# Editing a minibinder against a ribonuclease P protein

The target is the ribonuclease P protein component from a Cloacimonadota bacterium.

Target sequence: MEEKSLQEEERRGGRNLLSLRKVNKIRKNSDFKEIFRSGKRKTGKNLTIIFIEKKGFKFGITFKKGVKSAVKRNRTKRRLTEIIRMRKELMKKDIHIVTHLSKTAIDLSFDELSGEFNHLLKDANIIE

Starting binder, 81 residues: NPELLEKIDKIVKEATEEVMEELEGEGLSEQIKIIMVYSSIEERIEKFLKEEGIKELSPEDSNAVKDIMFKYLDKAIPDNQ

Structure prediction before any mutation:
């Protein structure tokens, strides 16, 4: 049981708004590929999370082939980013996570999207 | 097992090339292309294994398949930076 890990969790809990910036997005193709190669996967009805325990918090949001509307893609990405922002304080501090959205995910209400995402996080032991 | 991996290599090569051609000109980011190619390859490998009556791969064969997948994915969509 590491005292440093406990202190890191307490520090990160106080910075919700600032912690979802450009630096928290997965930028390198190699880092993105590593998540698919080595990551764990939890699949829901409308979305799948793929994740790996790695230093820092990084996220990516992507869509299944056939999601045609750029407007709907951008709206859903914005909504999921906000959901991630609201949950980041409760999530494991050192995790890189990609959320893969199906065609049906873009038609979910905010509450449905949030509920499914939260359920998958609990299923994956990323939050309590 | 070498014979299986040779067939999978051909499947992955062809799938990667086909999907990359389909995605050309759609204005998709490289990260979106990566997942679309990866997912398409996965589906074709899964279909092939099912047709061969193979329910699970050994850890060694599973790793070899992933090496093949990323060999072609890296060639098609190189790592940036």

All structures and outcomes below are computed predictions, and none has been checked by experiment.

## Round 1: Q31K

Q31K is predicted to bind more weakly than the starting design, which remains the template. Binder Q31, in helix 2, hydrogen-bonds to the backbone of target I26 and R27 and rests against F32. The variant cannot be placed reliably, but a positive charge may be unwelcome on a surface so rich in lysine and arginine.

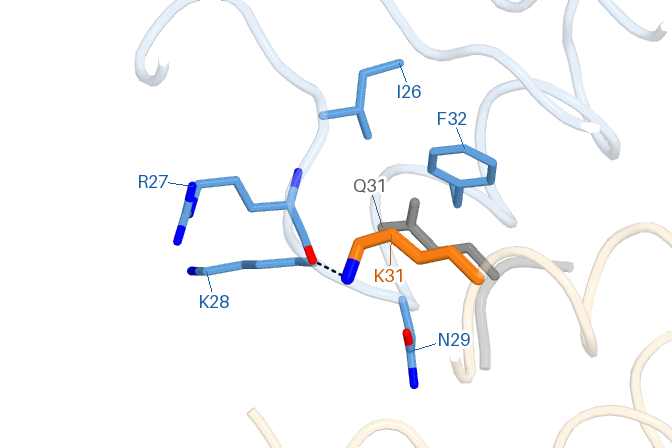
Q31K near target I26, R27 and F32, with the old side chain gray, the new one orange and target residues blue. Here and below, any dashes link polar atoms that lie close in one sampled model; the text counts only contacts that most of the models share.

## Round 2: I32M

With I32M, the design is predicted to bind more tightly and becomes the template. The helix 2 isoleucine only grazes target T62, whereas methionine lies against both T62 and F63. Binder M36 also gains contact with target K64. A longer, unbranched side chain probably reaches this target strand more easily.

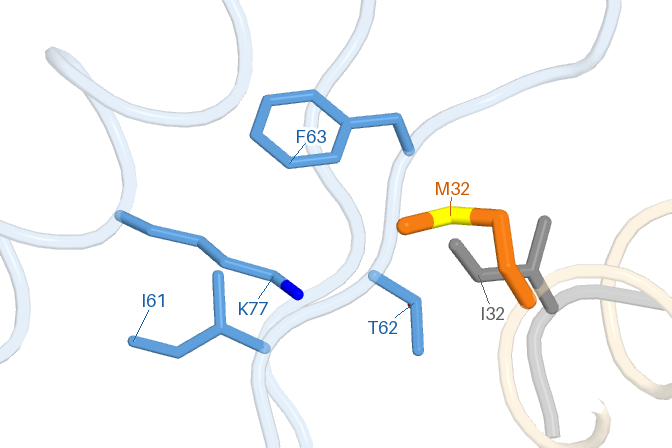
I32M beside target I61, T62 and F63.

## Round 3: E30Q/N80Y

E30Q/N80Y is predicted to bind more weakly and is dropped. In helix 2, Q30 keeps the hydrogen bond to target N29 but gives up a negative charge. In the binder's tail, N80 only brushes N29, and Y80 finds no lasting partner. The contacts change too little to explain the loss or assign it to either edit.

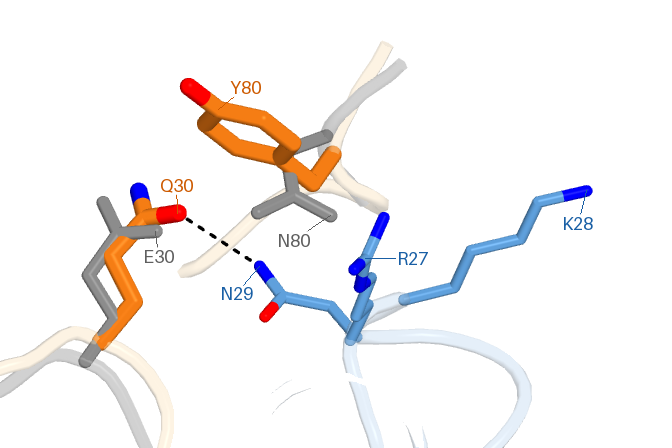
E30Q/N80Y with target R27, K28 and N29.

## Round 4: E30D/I41Q

The pair E30D/I41Q is predicted to bind more tightly, and both edits enter the template. The shorter D30 retains the charge and the hydrogen bond to target N29, and now also nestles against that residue. Position 41, further along helix 2, has no persistent target contact before or after, and binder M36 loses target K64. A snugger fit at N29 is plausible, but the two edits cannot be separated.

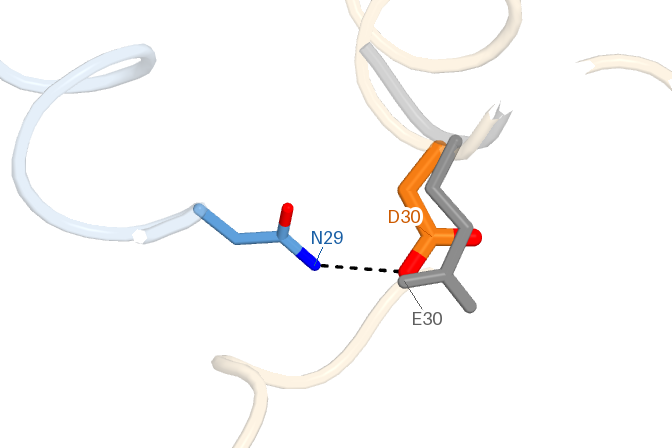
E30D next to target N29.

## Round 5: Q31G

Q31G is predicted to bind about as tightly as the template and is not kept. Glycine gives up the hydrogen bond to target I26 and only skims N29, F32 and T62. Meanwhile, binder I34 gains contact with target F36, and binder Y38 bonds to that residue's backbone. These gains may offset the loss, or the glutamine may contribute little.

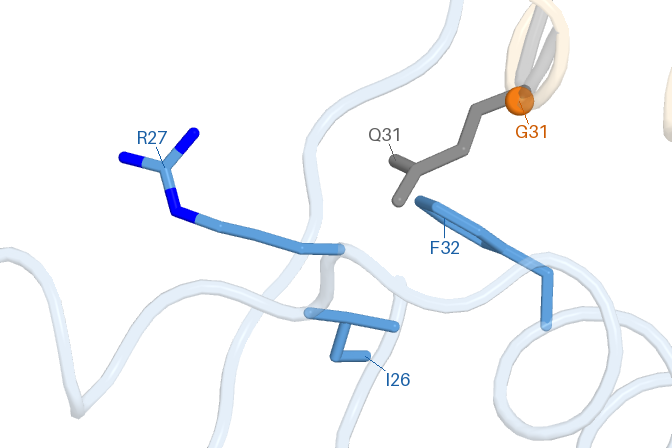
Q31G with target I26, R27 and F32.

## Round 6: I34Y/D79N

I34Y/D79N is predicted to bind much more weakly, so the template stands. Binder I34, in helix 2, fits against target N29, F32 and K33, while D79 in the tail touches target S30 and forms a salt bridge with K33. No dependable binding arrangement emerges for the variant. Crowding by tyrosine, loss of the charge, or both could be responsible.

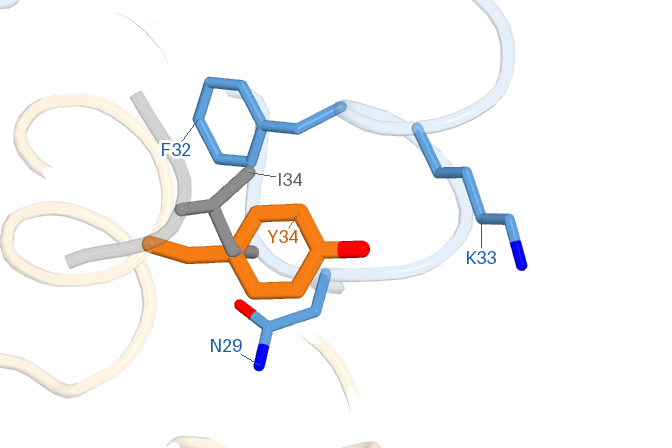
I34Y among target N29, F32 and K33.

## Round 7: K66R

Despite preserving the charge, K66R is predicted to bind more weakly and is set aside. From helix 3, the lysine donates a hydrogen bond to the backbone of target R37. Arginine merely leans against R37, suggesting that its broad, flat tip cannot reproduce the geometry of that bond.

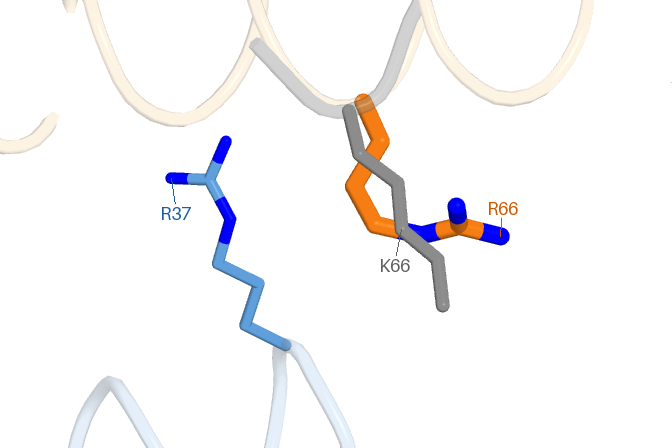
K66R beside target R37.

## Round 8: Q31M/F70N

Q31M/F70N is predicted to bind far more weakly and is discarded. M31 touches target I26, R27 and F32 but lacks glutamine's hydrogen bond. In helix 3, F70 spans target K33, F36 and R37, whereas N70 reaches only R37, albeit with a hydrogen bond. Binder K66 and D67 also lose their hydrogen bond and salt bridge to R37. Removing the ring may loosen this whole patch, though neither edit is tested alone.

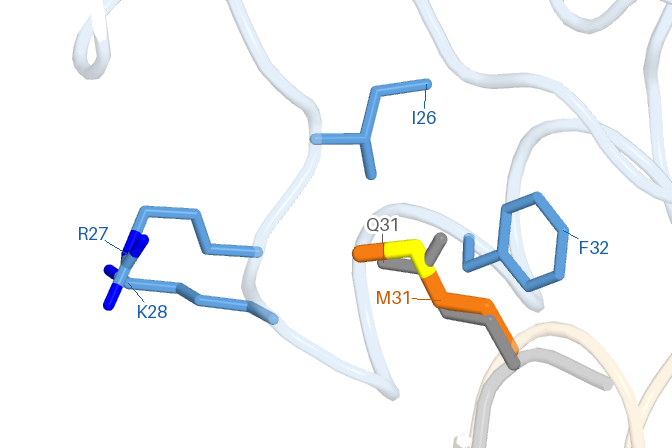
Q31M with target I26, R27, K28 and F32.

## Round 9: N80E

For N80E, predicted binding is essentially unchanged, and the template keeps N80. Glutamate replaces a glancing contact with target N29 by touching K28 and hydrogen-bonding to S30. The new contacts bring no clear gain, perhaps because the end of the chain is mobile.

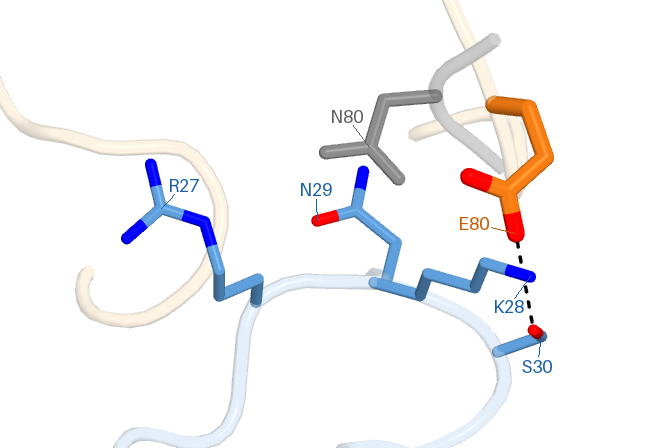
N80E near target R27, K28, N29 and S30.

## Round 10: D30G

D30G is predicted to bind much more weakly, and D30 stays. Glycine loses the hydrogen bond and close fit to target N29. Although binder I35 gains contact with target F32, binder E42 loses its salt bridge to target R41, and binder L73 leaves target K33. The aspartate appears to anchor this end of helix 2, and glycine may also make the helix less stable.

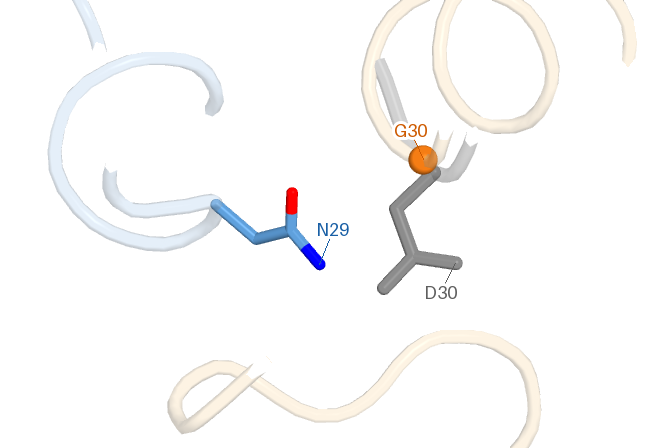
D30G next to target N29.

## Round 11: Q31M/Y38R

With Q31M/Y38R, the design is predicted to bind far more weakly, and neither edit is retained. M31 cannot form glutamine's hydrogen bond to target I26. R38 replaces a helix 2 ring that lies on target F36, adding positive charge to a basic neighborhood. The variant's placement is too uncertain to show which matters.

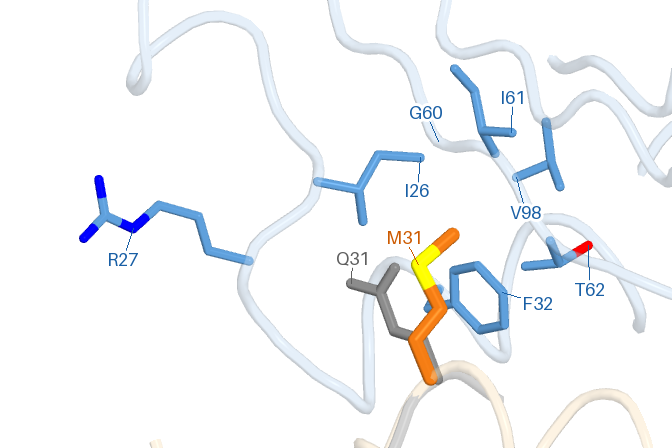
Q31M, with the variant laid onto the earlier design's pose, near target I26, R27, F32 and T62.

## Round 12: F70Q

F70Q is predicted to bind much more weakly and is not adopted. Glutamine makes only faint contact with target K33 and R37 and none with F36. Binder K66 loses its bond to the R37 backbone, while binder D79 gains one to the backbone of target S30. The site seems to need a nonpolar face against F36 and the hydrocarbon stems of K33 and R37.

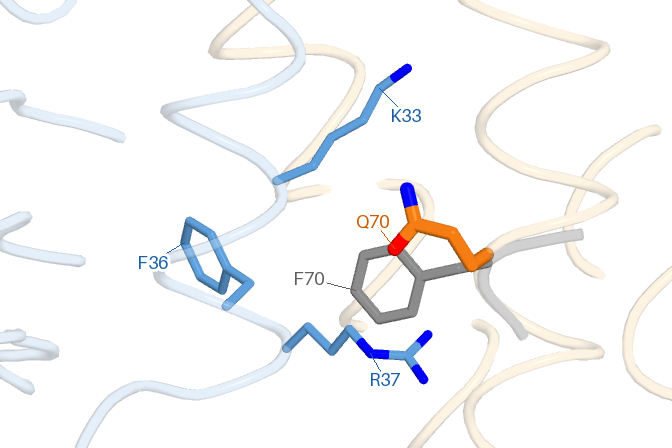
F70Q with target K33, F36 and R37.

## Round 13: F70Y

F70Y, too, is predicted to bind far more weakly, leaving F70 in the template. The ring is preserved, yet the variant has no trustworthy pose from which to read contacts. The added hydroxyl may lack room or a polar partner where phenylalanine meets target K33, F36 and R37.

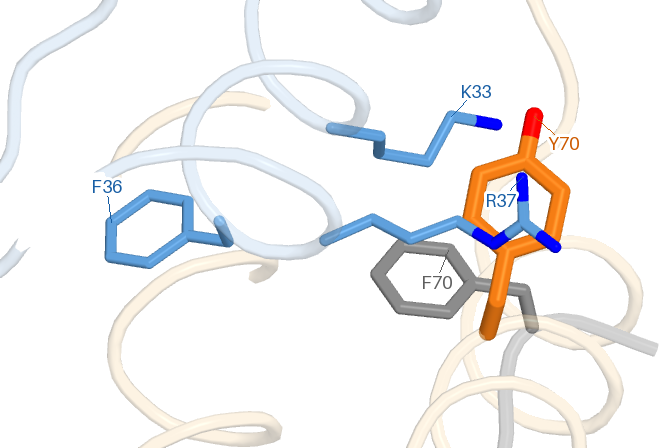
F70Y with target K33, F36 and R37.

## Round 14: I35G

I35G is predicted to bind much more tightly and becomes the template. The helix 2 isoleucine presses against target F36, T62 and H100. With that side chain gone, the G35 backbone hydrogen-bonds to H100. The backbone of binder Q31 now bonds to target T62, binder M36 forms a backbone-to-backbone bond with target F63, and binder I34 gains contact with target F36.

These gains come despite the loss of salt bridges from binder E22 and E42 to target K65 and R41, respectively. The isoleucine probably acts as a spacer, and removing it lets the helix settle against the target's strands.

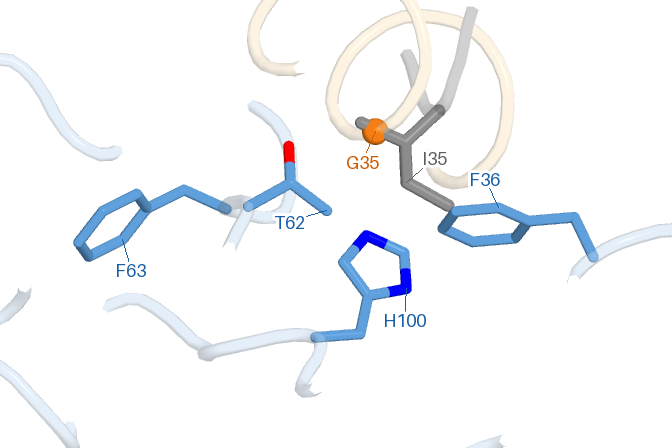
I35G with target F36, T62, F63 and H100.

## Round 15: S40M

S40M is predicted to bind no more tightly or weakly than the template and is left out. Both serine and methionine touch target K65 from helix 2. Binder E22 regains its salt bridge to K65, but neither this nor the extra bulk appears to add much.

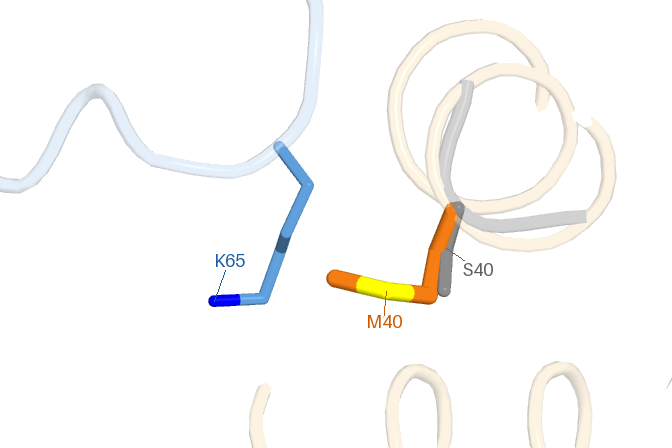
S40M beside target K65.

## Round 16: Q31E

Q31E leaves predicted binding about the same, so Q31 is retained. Glutamate keeps the contact with target F32 and the backbone bond to T62, while trading the hydrogen bond to I26 for a salt bridge with target K77. Binder M32 also reaches K77, and binder N80 bonds to the backbone of target R27. The exchange seems roughly even.

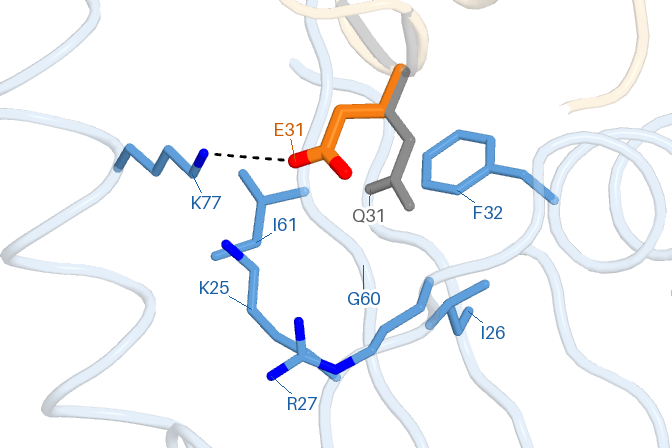
Q31E near target I26, F32 and K77.

## Round 17: E26S

With E26S, the design is predicted to bind about as well as before, and the edit is not carried forward. Neither side chain has a lasting target contact from this binder loop, consistent with the lack of change.

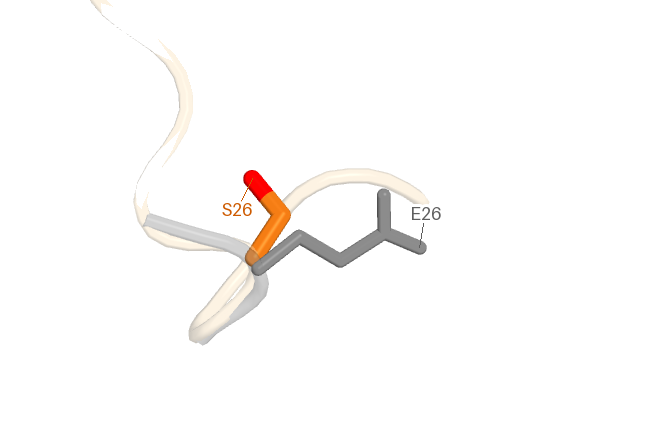
E26S, with no target residue close enough to be drawn.

## The final design

The best design overall is the round 14 template, carrying E30D/I32M/I35G/I41Q. It is predicted to bind much more tightly than the starting design, with a confidently modelled interface.

Final sequence: NPELLEKIDKIVKEATEEVMEELEGEGLSDQMKIGMVYSSQEERIEKFLKEEGIKELSPEDSNAVKDIMFKYLDKAIPDNQ

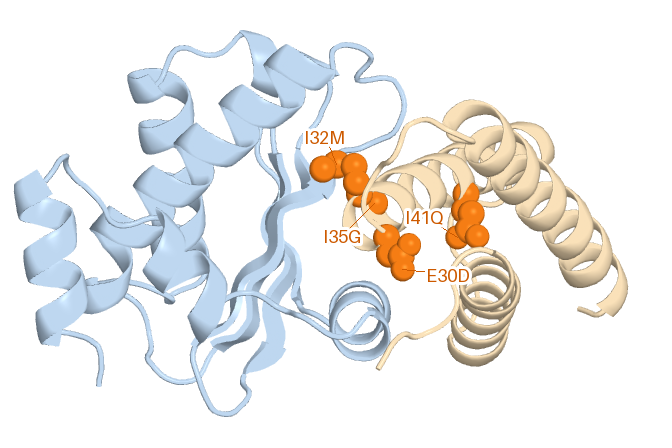
The final complex, with the target pale blue, the binder pale orange and side chains that differ from the start as orange spheres.

## What this target wants

The predictions favor a close approach of binder helix 2 to target T62, F63 and H100. Glycine at 35 appears to allow backbone hydrogen bonds there, while methionine at 32 supplies flexible, nonpolar contact. Aspartate suits position 30, against target N29, where glycine is costly.

On helix 3, they favor phenylalanine at 70 against target K33, F36 and R37, and lysine at 66 for the R37 backbone. Binder I34 and Y38 add nonpolar contact around target F36, and acidic E43, D67, D74 and D79 pair with target K65, R37 and K33. The individual contributions of these six residues remain untested.

The modelled results argue against isoleucine's bulk at 35, glutamine or even tyrosine at 70, arginine at 66 and lysine at 31. Position 31 does tolerate glycine or glutamate, and the single edits tried at 26, 40 and 80 make little predicted difference.